# Reviewing a minibinder against an AraC family regulator

A phenylalanine near the target's C-terminus stands out at this site, with side chains from two binder helices gathered around its ring. The target is a helix-turn-helix regulatory protein of the AraC family from Bacilli, possibly a single domain of it.

Target sequence: MNLHRTITLDETAKKVFLSPYYFSKLFKAETGITFVAYVSQQKMVQATELLRHSDLSISQIAKSLGFNQTSYFSRIFKKEYAMTPKEFRSFSKR

Starting minibinder, 87 residues: MSDKEEVLEFIGLTLEEFEEWLKKHSRAKPVAEAKLETVVKKYKKAKESGDPADRKEFEDYAKEFVKWGRRVERKNGTKPKFYIKLQ

Modelled complex:
């Protein structure tokens, strides 16, 4: 999984031999969400796994998922899951 | 009844109601399942040890799970399902 790299619509569409426009339309029709939203959701799922199963710092997790700022990662995580990464780790690891 | 079902009953839910709740809050599912797993672990420890301190820890974790679940419900505008039975 290429979650720590920028996954672009253009790169993914090229791999399946579709125009970016057609791929984005097809992706949303089949999945109900945009490709960008799906990638973001997968990063947040992966963050939950790293928080539960590793000793990586919140900063290291954010960096590994392609976030330049830990504070931004924490805000997105909280928006998604109604708790901070730190709160989730504290609850889940003990 | 499994330990998972017993924990859910403590917080006012059947297994069916929890699965329905996950369908309504699918974005929260990874965190909801991880938190429930943790609460179940605390419950099992309390049952095995018989130690009142372990029982209190289980109840504190269950309370925090309920508070979190209510926050998800408020964020999504859904009817509250998470409660702790008073005993």
């Amino acid at each position: 999984m290429n979650l720590h790299r920028t996954i672009t619509l253009d790169e993914t569409a090229k791999k399946v031999f579709l125009s970016p426009y057609y791929f984005s339309k097809l992706f949303k029709a089949e999945t109900g969400i945009t490709f960008v939203a799906y990638v973001s959701q997968q990063k947040m799922v992966q963050a939950t796994e790293l928080l539960r199963h590793s000793d990586l710092s919140i900063s290291q997790i954010a960096k590994s998922l392609g976030f330049n700022q830990t504070s931004y990662f924490s805000r997105i995580f909280k928006k998604e899951y109604a708790m901070t990464p730190k709160e989730f780790r504290s609850f889940s690891k003990r | 009844m499994s330990d998972k079902e017993e924990v859910l009953e403590f917080i006012g839910l059947t297994l069916e109601e929890f699965e329905e709740w996950l369908k309504k809050h699918s974005r929260a599912k990874p965190v909801a399942e991880a938190k429930l797993e943790t609460v179940v672990k605390k419950y099992k420890k309390a049952k095995e040890s018989g130690d009142p301190a372990d029982r209190k820890e289980f109840e504190d974790y269950a309370k925090e799970f309920v508070k979190w679940g209510r926050r998800v419900e408020r964020k999504n505008g859904t009817k509250p399902k998470f409660y702790i039975k008073l005993q």

That phenylalanine is Phe91, and the binder meets it and the surrounding surface with helices 3 and 4. All structures and outcomes here are computed predictions, and none is measured. Each round edits the parent sequence, meaning the best binder so far, which stays the same unless an edit is explicitly carried forward.

## Round 1: p.Arg27Lys

Predicted affinity decreases with p.Arg27Lys. Binder Arg27, on helix 3, rests against target Gln41 and forms a salt bridge with target Glu80. The lysine variant cannot be placed reliably, which suggests that positive charge alone is insufficient.

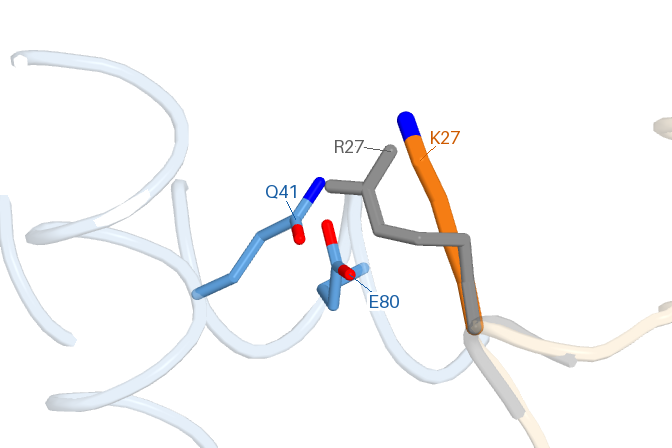
The p.Arg27Lys edit, with the old side chain in gray, the new one in orange, and target Gln41 and Glu80 in blue. Here and below, any dashes link polar atoms that lie close in one sampled model; only those that persist from model to model count as bonds in the text.

## Round 2: p.Ala34Ser

The predicted effect of p.Ala34Ser is strongly negative. Ala34, on binder helix 3, tucks against target Arg52 and Phe88. The variant's placement is uncertain, but a hydroxyl may be costly to bury where a methyl group fits.

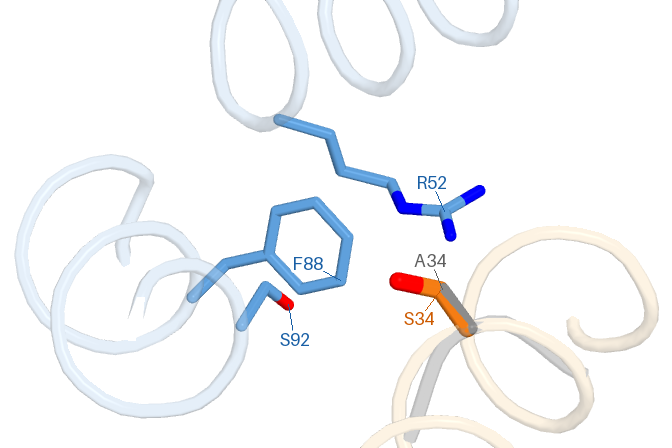
The p.Ala34Ser variant overlaid on the parent pose, beside target Arg52, Phe88 and Ser92.

## Round 3: p.Arg27Phe

With p.Arg27Phe, predicted binding is greatly reduced. A rigid aromatic ring cannot reproduce arginine's flexible, polar reach to target Glu80. That is a plausible cause, although no dependable model of the new contacts emerges.

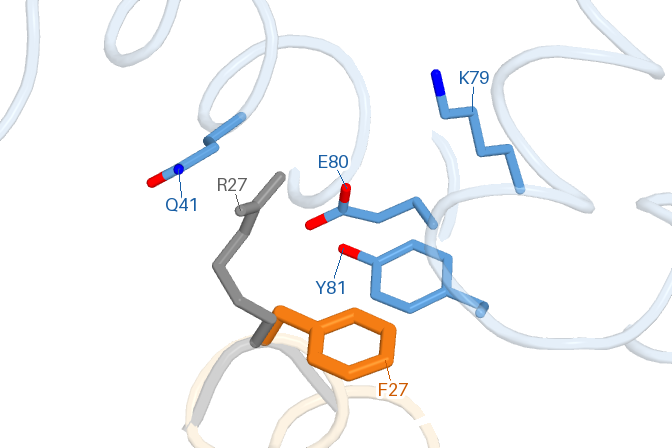
The p.Arg27Phe variant laid onto the parent pose, with target Gln41, Lys79, Glu80 and Tyr81.

## Round 4: p.Lys42Trp

Predicted affinity decreases sharply with p.Lys42Trp. Lys42, on binder helix 3, hydrogen-bonds to the backbone of Arg94, the last target residue shown. The bulky indole may fit poorly there, though its position is unresolved.

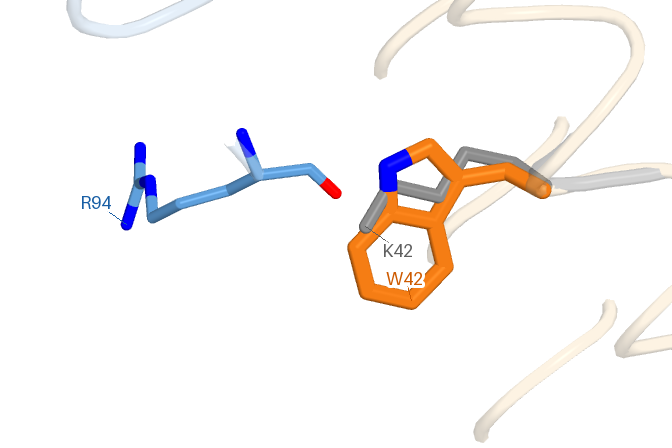
Target Arg94 beside p.Lys42Trp, superimposed on the parent pose.

## Round 5: p.Glu64Gln

After p.Glu64Gln, predicted binding is essentially unchanged. On binder helix 4, glutamate and glutamine both lie against target Phe91, so this contact appears to depend more on shape than on charge. The parent sequence keeps Glu64.

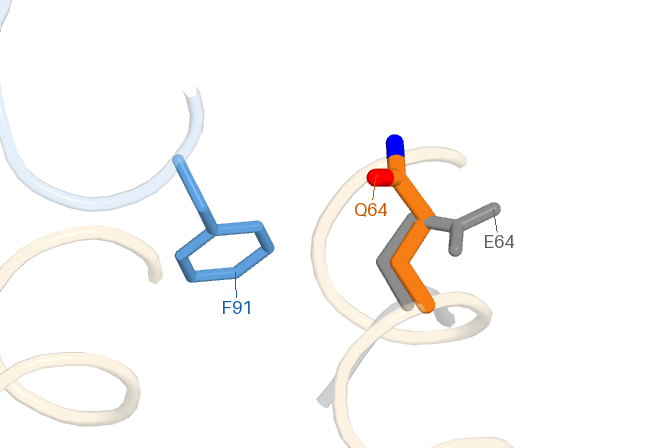
Close-up of p.Glu64Gln with target Phe91.

## Round 6: p.Glu37Arg

The edit p.Glu37Arg has a large negative predicted effect. Glu37, on binder helix 3, forms a salt bridge with target Arg52. Reversing the charge probably turns attraction into repulsion, and the variant has no trustworthy bound arrangement.

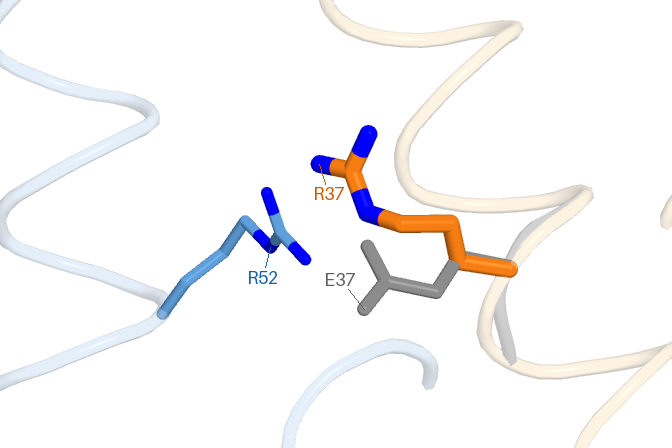
The p.Glu37Arg variant overlaid on the parent pose near target Arg52.

## Round 7: p.Glu37Tyr

Predicted binding is much reduced by p.Glu37Tyr. Tyrosine can hydrogen-bond but lacks the charge that pairs glutamate with target Arg52. Its contacts are uncertain, yet the result suggests that avoiding repulsion is not enough.

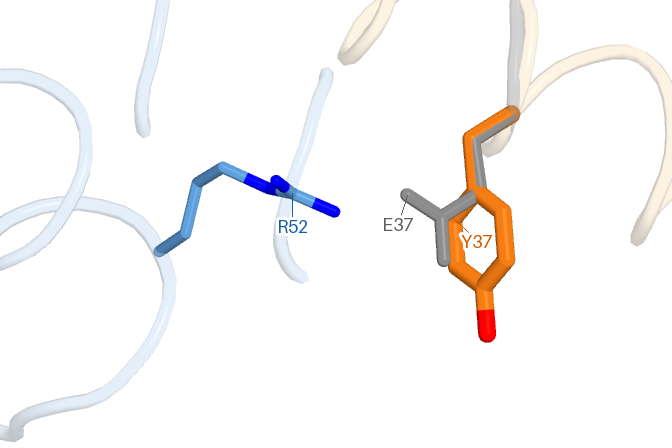
Target Arg52 with p.Glu37Tyr, laid onto the parent pose.

## Round 8: p.Val39Lys

With p.Val39Lys, predicted affinity decreases steeply. Val39, on binder helix 3, presses against target Phe91. A long, charged side chain seems a poor substitute for compact valine, and the resulting complex is poorly defined.

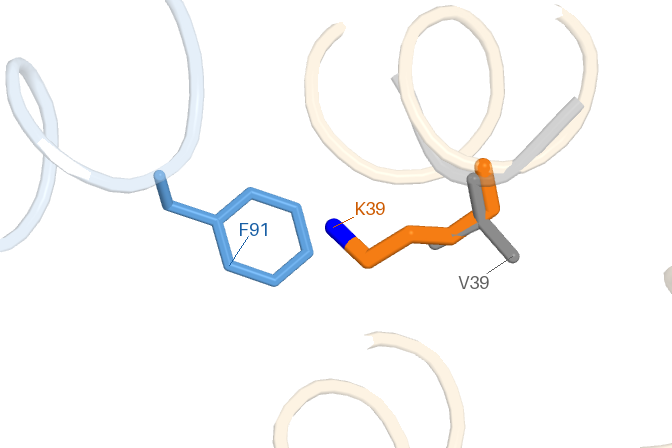
The p.Val39Lys variant superimposed on the parent pose beside target Phe91.

## Round 9: p.Arg27Asn

For p.Arg27Asn, the predicted effect is strongly negative. Asparagine is polar but probably too short to replace arginine's contacts with target Gln41 and Glu80. Where this variant sits remains unclear.

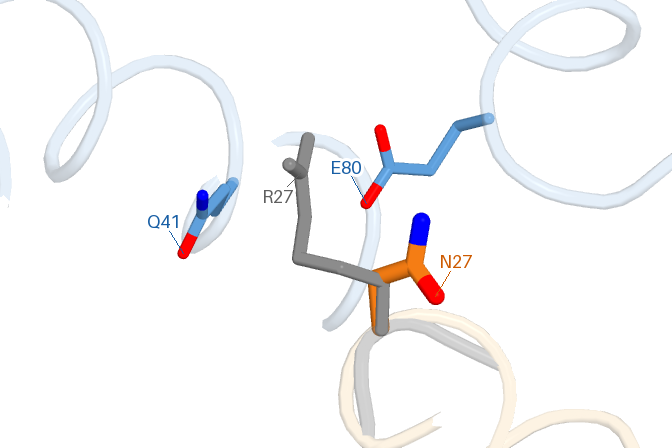
Target Gln41 and Glu80 with p.Arg27Asn, overlaid on the parent pose.

## Round 10: p.Val39Met

The edit p.Val39Met greatly reduces predicted binding. Methionine is hydrophobic, yet no reliable contact replaces valine's with target Phe91. Since lysine is also long and unbranched, the position may require a compact, branched shape.

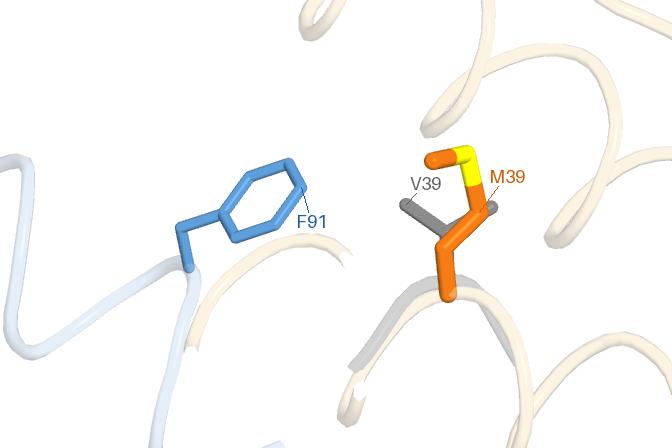
The p.Val39Met variant laid onto the parent pose, with target Phe91.

## Round 11: p.Glu37Asp

Predicted affinity decreases with p.Glu37Asp. Aspartate keeps the negative charge but is one methylene shorter, so it may struggle to reach target Arg52. The modelled complex is too uncertain to confirm this.

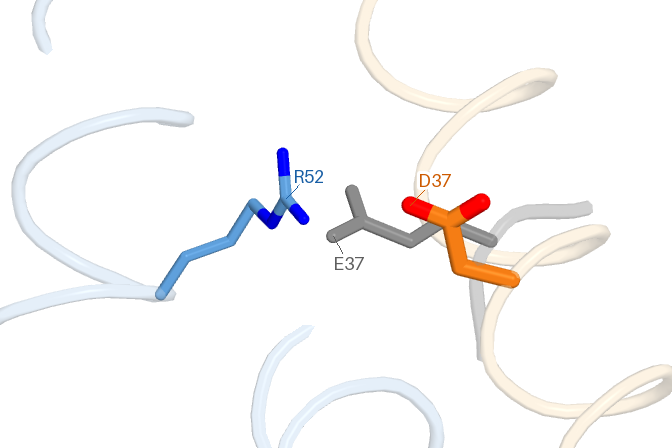
Close-up of p.Glu37Asp and target Arg52.

## Round 12: p.Arg27Leu

A large decrease in predicted affinity follows p.Arg27Leu. Leucine suits a helix but offers no polar group to target Gln41 or Glu80. The variant finds no convincing placement, again suggesting a need for arginine's particular reach and chemistry.

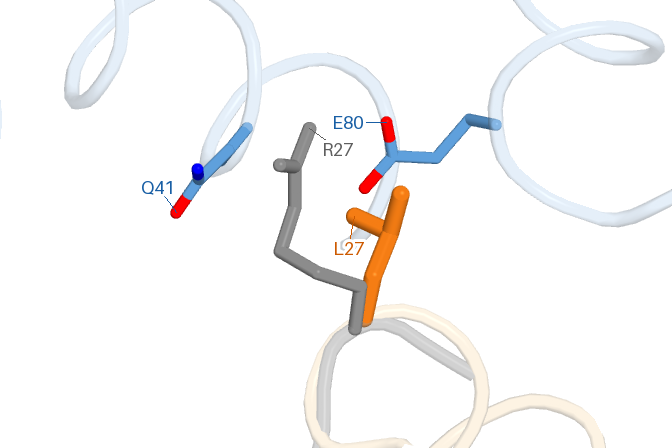
The p.Arg27Leu variant superimposed on the parent pose, with target Gln41 and Glu80.

## Round 13: p.Val31Thr

Predicted binding is sharply reduced by p.Val31Thr. Val31, on binder helix 3, nestles against target Tyr81 and Phe88. Threonine has nearly the same shape, so polarity beside these rings is the likely problem, although its own contacts cannot be assigned.

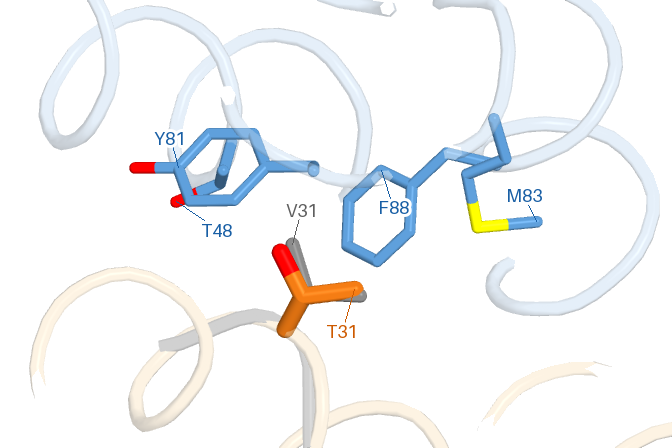
The p.Val31Thr variant overlaid on the parent pose among target Thr48, Tyr81, Met83 and Phe88.

## Round 14: p.Tyr61Trp

The predicted effect of p.Tyr61Trp is large and negative. Tyr61, on binder helix 4, leans on target Phe91. The larger double ring may crowd this spot, though the variant's binding geometry is doubtful.

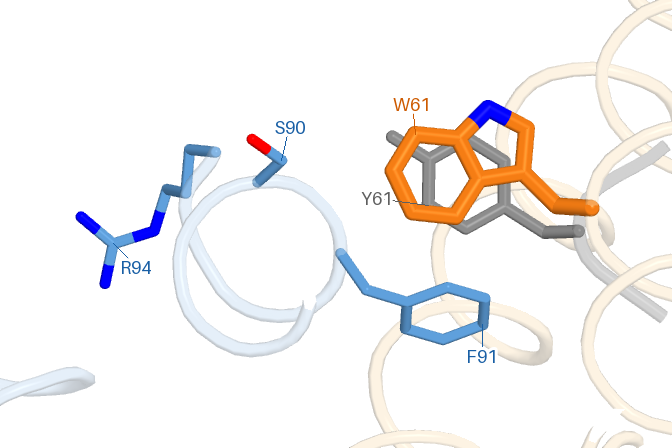
Close-up of p.Tyr61Trp with target Ser90, Phe91 and Arg94.

## Round 15: p.Tyr61His

Predicted affinity increases greatly with p.Tyr61His. Histidine keeps tyrosine's packing against target Phe91, adds a hydrogen bond to that residue's backbone, and also touches target Arg94. Nearby, binder Glu64 gains a salt bridge with Arg94.

The smaller ring plausibly puts a nitrogen within reach of the backbone while leaving room for the target's terminus to settle against helix 4. This edit is carried forward.

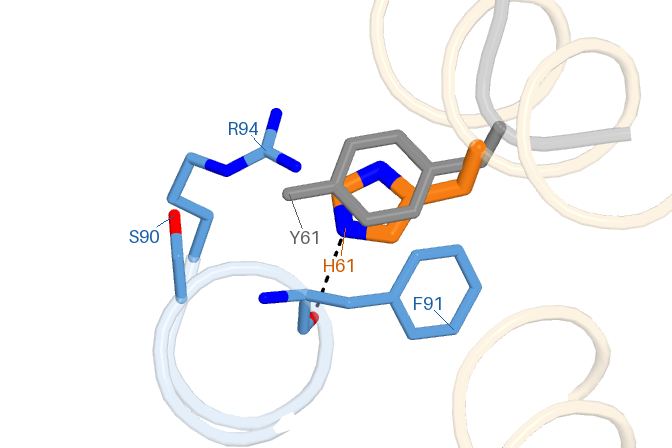
Close-up of p.Tyr61His with target Ser90, Phe91 and Arg94.

## Round 16: p.Lys35Met

With p.Lys35Met, predicted binding is improved over the His61 parent sequence. On binder helix 3, both the old and new side chains contact target Met83 and Phe91. Methionine probably suits these nonpolar partners because it offers similar reach without a charge to desolvate. Binder Arg71 loses its packing against target Ala82, but the edit is carried forward alongside His61.

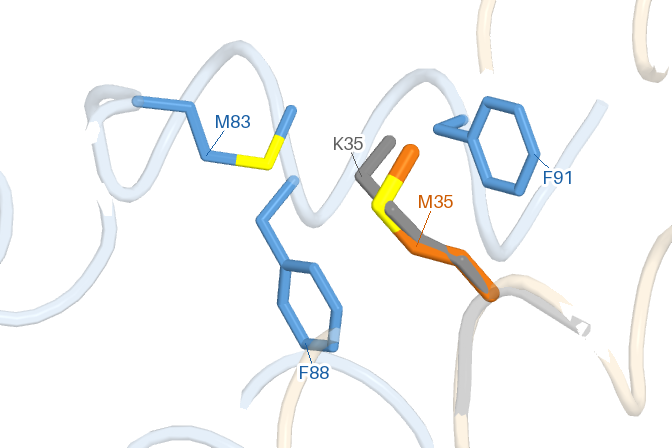
The p.Lys35Met edit among target Met83, Phe88 and Phe91.

## Round 17: p.Lys42Tyr

The edit p.Lys42Tyr has a negative predicted effect. Like lysine, tyrosine hydrogen-bonds to the backbone of target Arg94. It also lies against that residue, and binder Lys41 gains a hydrogen bond to the same backbone.

However, binder His61 loses its hydrogen bond to target Phe91, and binder Pro30 loses its packing with target Tyr81. These losses may outweigh the local gains.

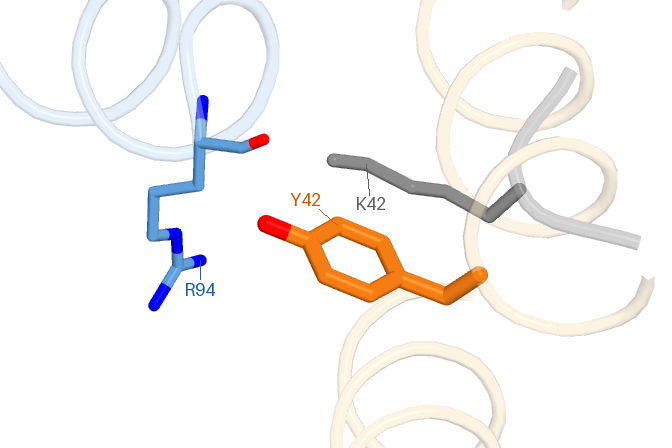
Close-up of p.Lys42Tyr beside target Arg94.

## Round 18: p.Arg27Glu

Predicted binding is reduced by p.Arg27Glu. Arginine's salt bridge to target Glu80 and its packing against Gln41 disappear, and glutamate only grazes target Glu80 and Tyr81. The contacts do not explain why this charge reversal costs less than neutral phenylalanine, asparagine or leucine.

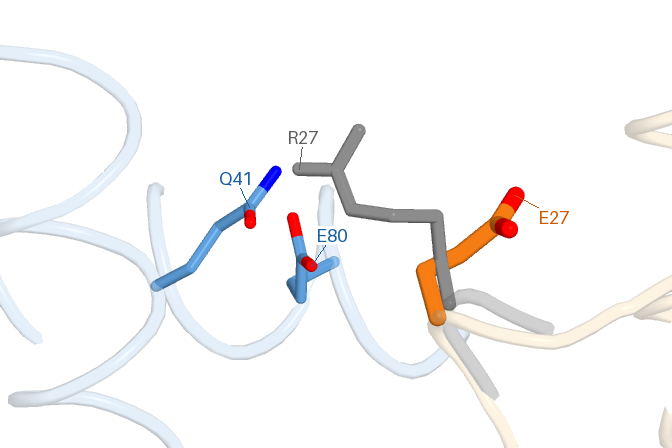
The p.Arg27Glu edit with target Gln41 and Glu80.

## The resulting design: p.Lys35Met/p.Tyr61His

The best design overall is p.Lys35Met/p.Tyr61His. Its interface is confidently modelled, and predicted binding is greatly improved over the start.

Final sequence: MSDKEEVLEFIGLTLEEFEEWLKKHSRAKPVAEAMLETVVKKYKKAKESGDPADRKEFEDHAKEFVKWGRRVERKNGTKPKFYIKLQ

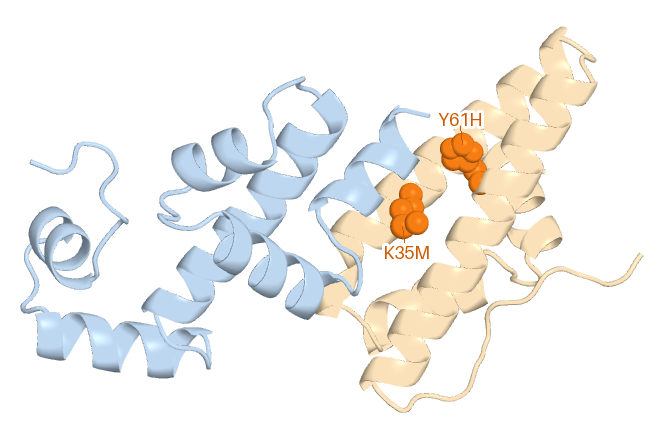
The whole final complex, with the target in pale blue, the binder in pale orange and the p.Lys35Met/p.Tyr61His side chains as orange spheres.

## What this target wants from a binder

The predictions favor a closely fitted nonpolar face on helix 3 against target Tyr81, Met83, Phe88 and Phe91. That means valine at binder positions 31 and 39, alanine at 34 and methionine at 35. Around this core, they favor binder Arg27 opposite target Glu80 and binder Glu37 opposite target Arg52, where even replacements of the same charge reduce predicted affinity.

At the target's terminus, the preferred binder residues are His61, which combines packing with a backbone hydrogen bond, and flexible Lys42. Binder Glu64 tolerates glutamine in the starting design, but that comparison precedes its salt bridge to target Arg94. Binder Trp68, Arg71 and Lys75 hydrogen-bond to the target backbone at Tyr81, Ala82 and Lys79 respectively, while binder Pro30 and Thr38 add packing. The preferences of these positions are untested.

The predictions argue against hydroxyls at binder positions 31 and 34, long side chains at 39, aromatic rings at 42 and tryptophan at 61. They also disfavor extra contacts with target Arg94 that come at the expense of the hydrogen bond from binder His61.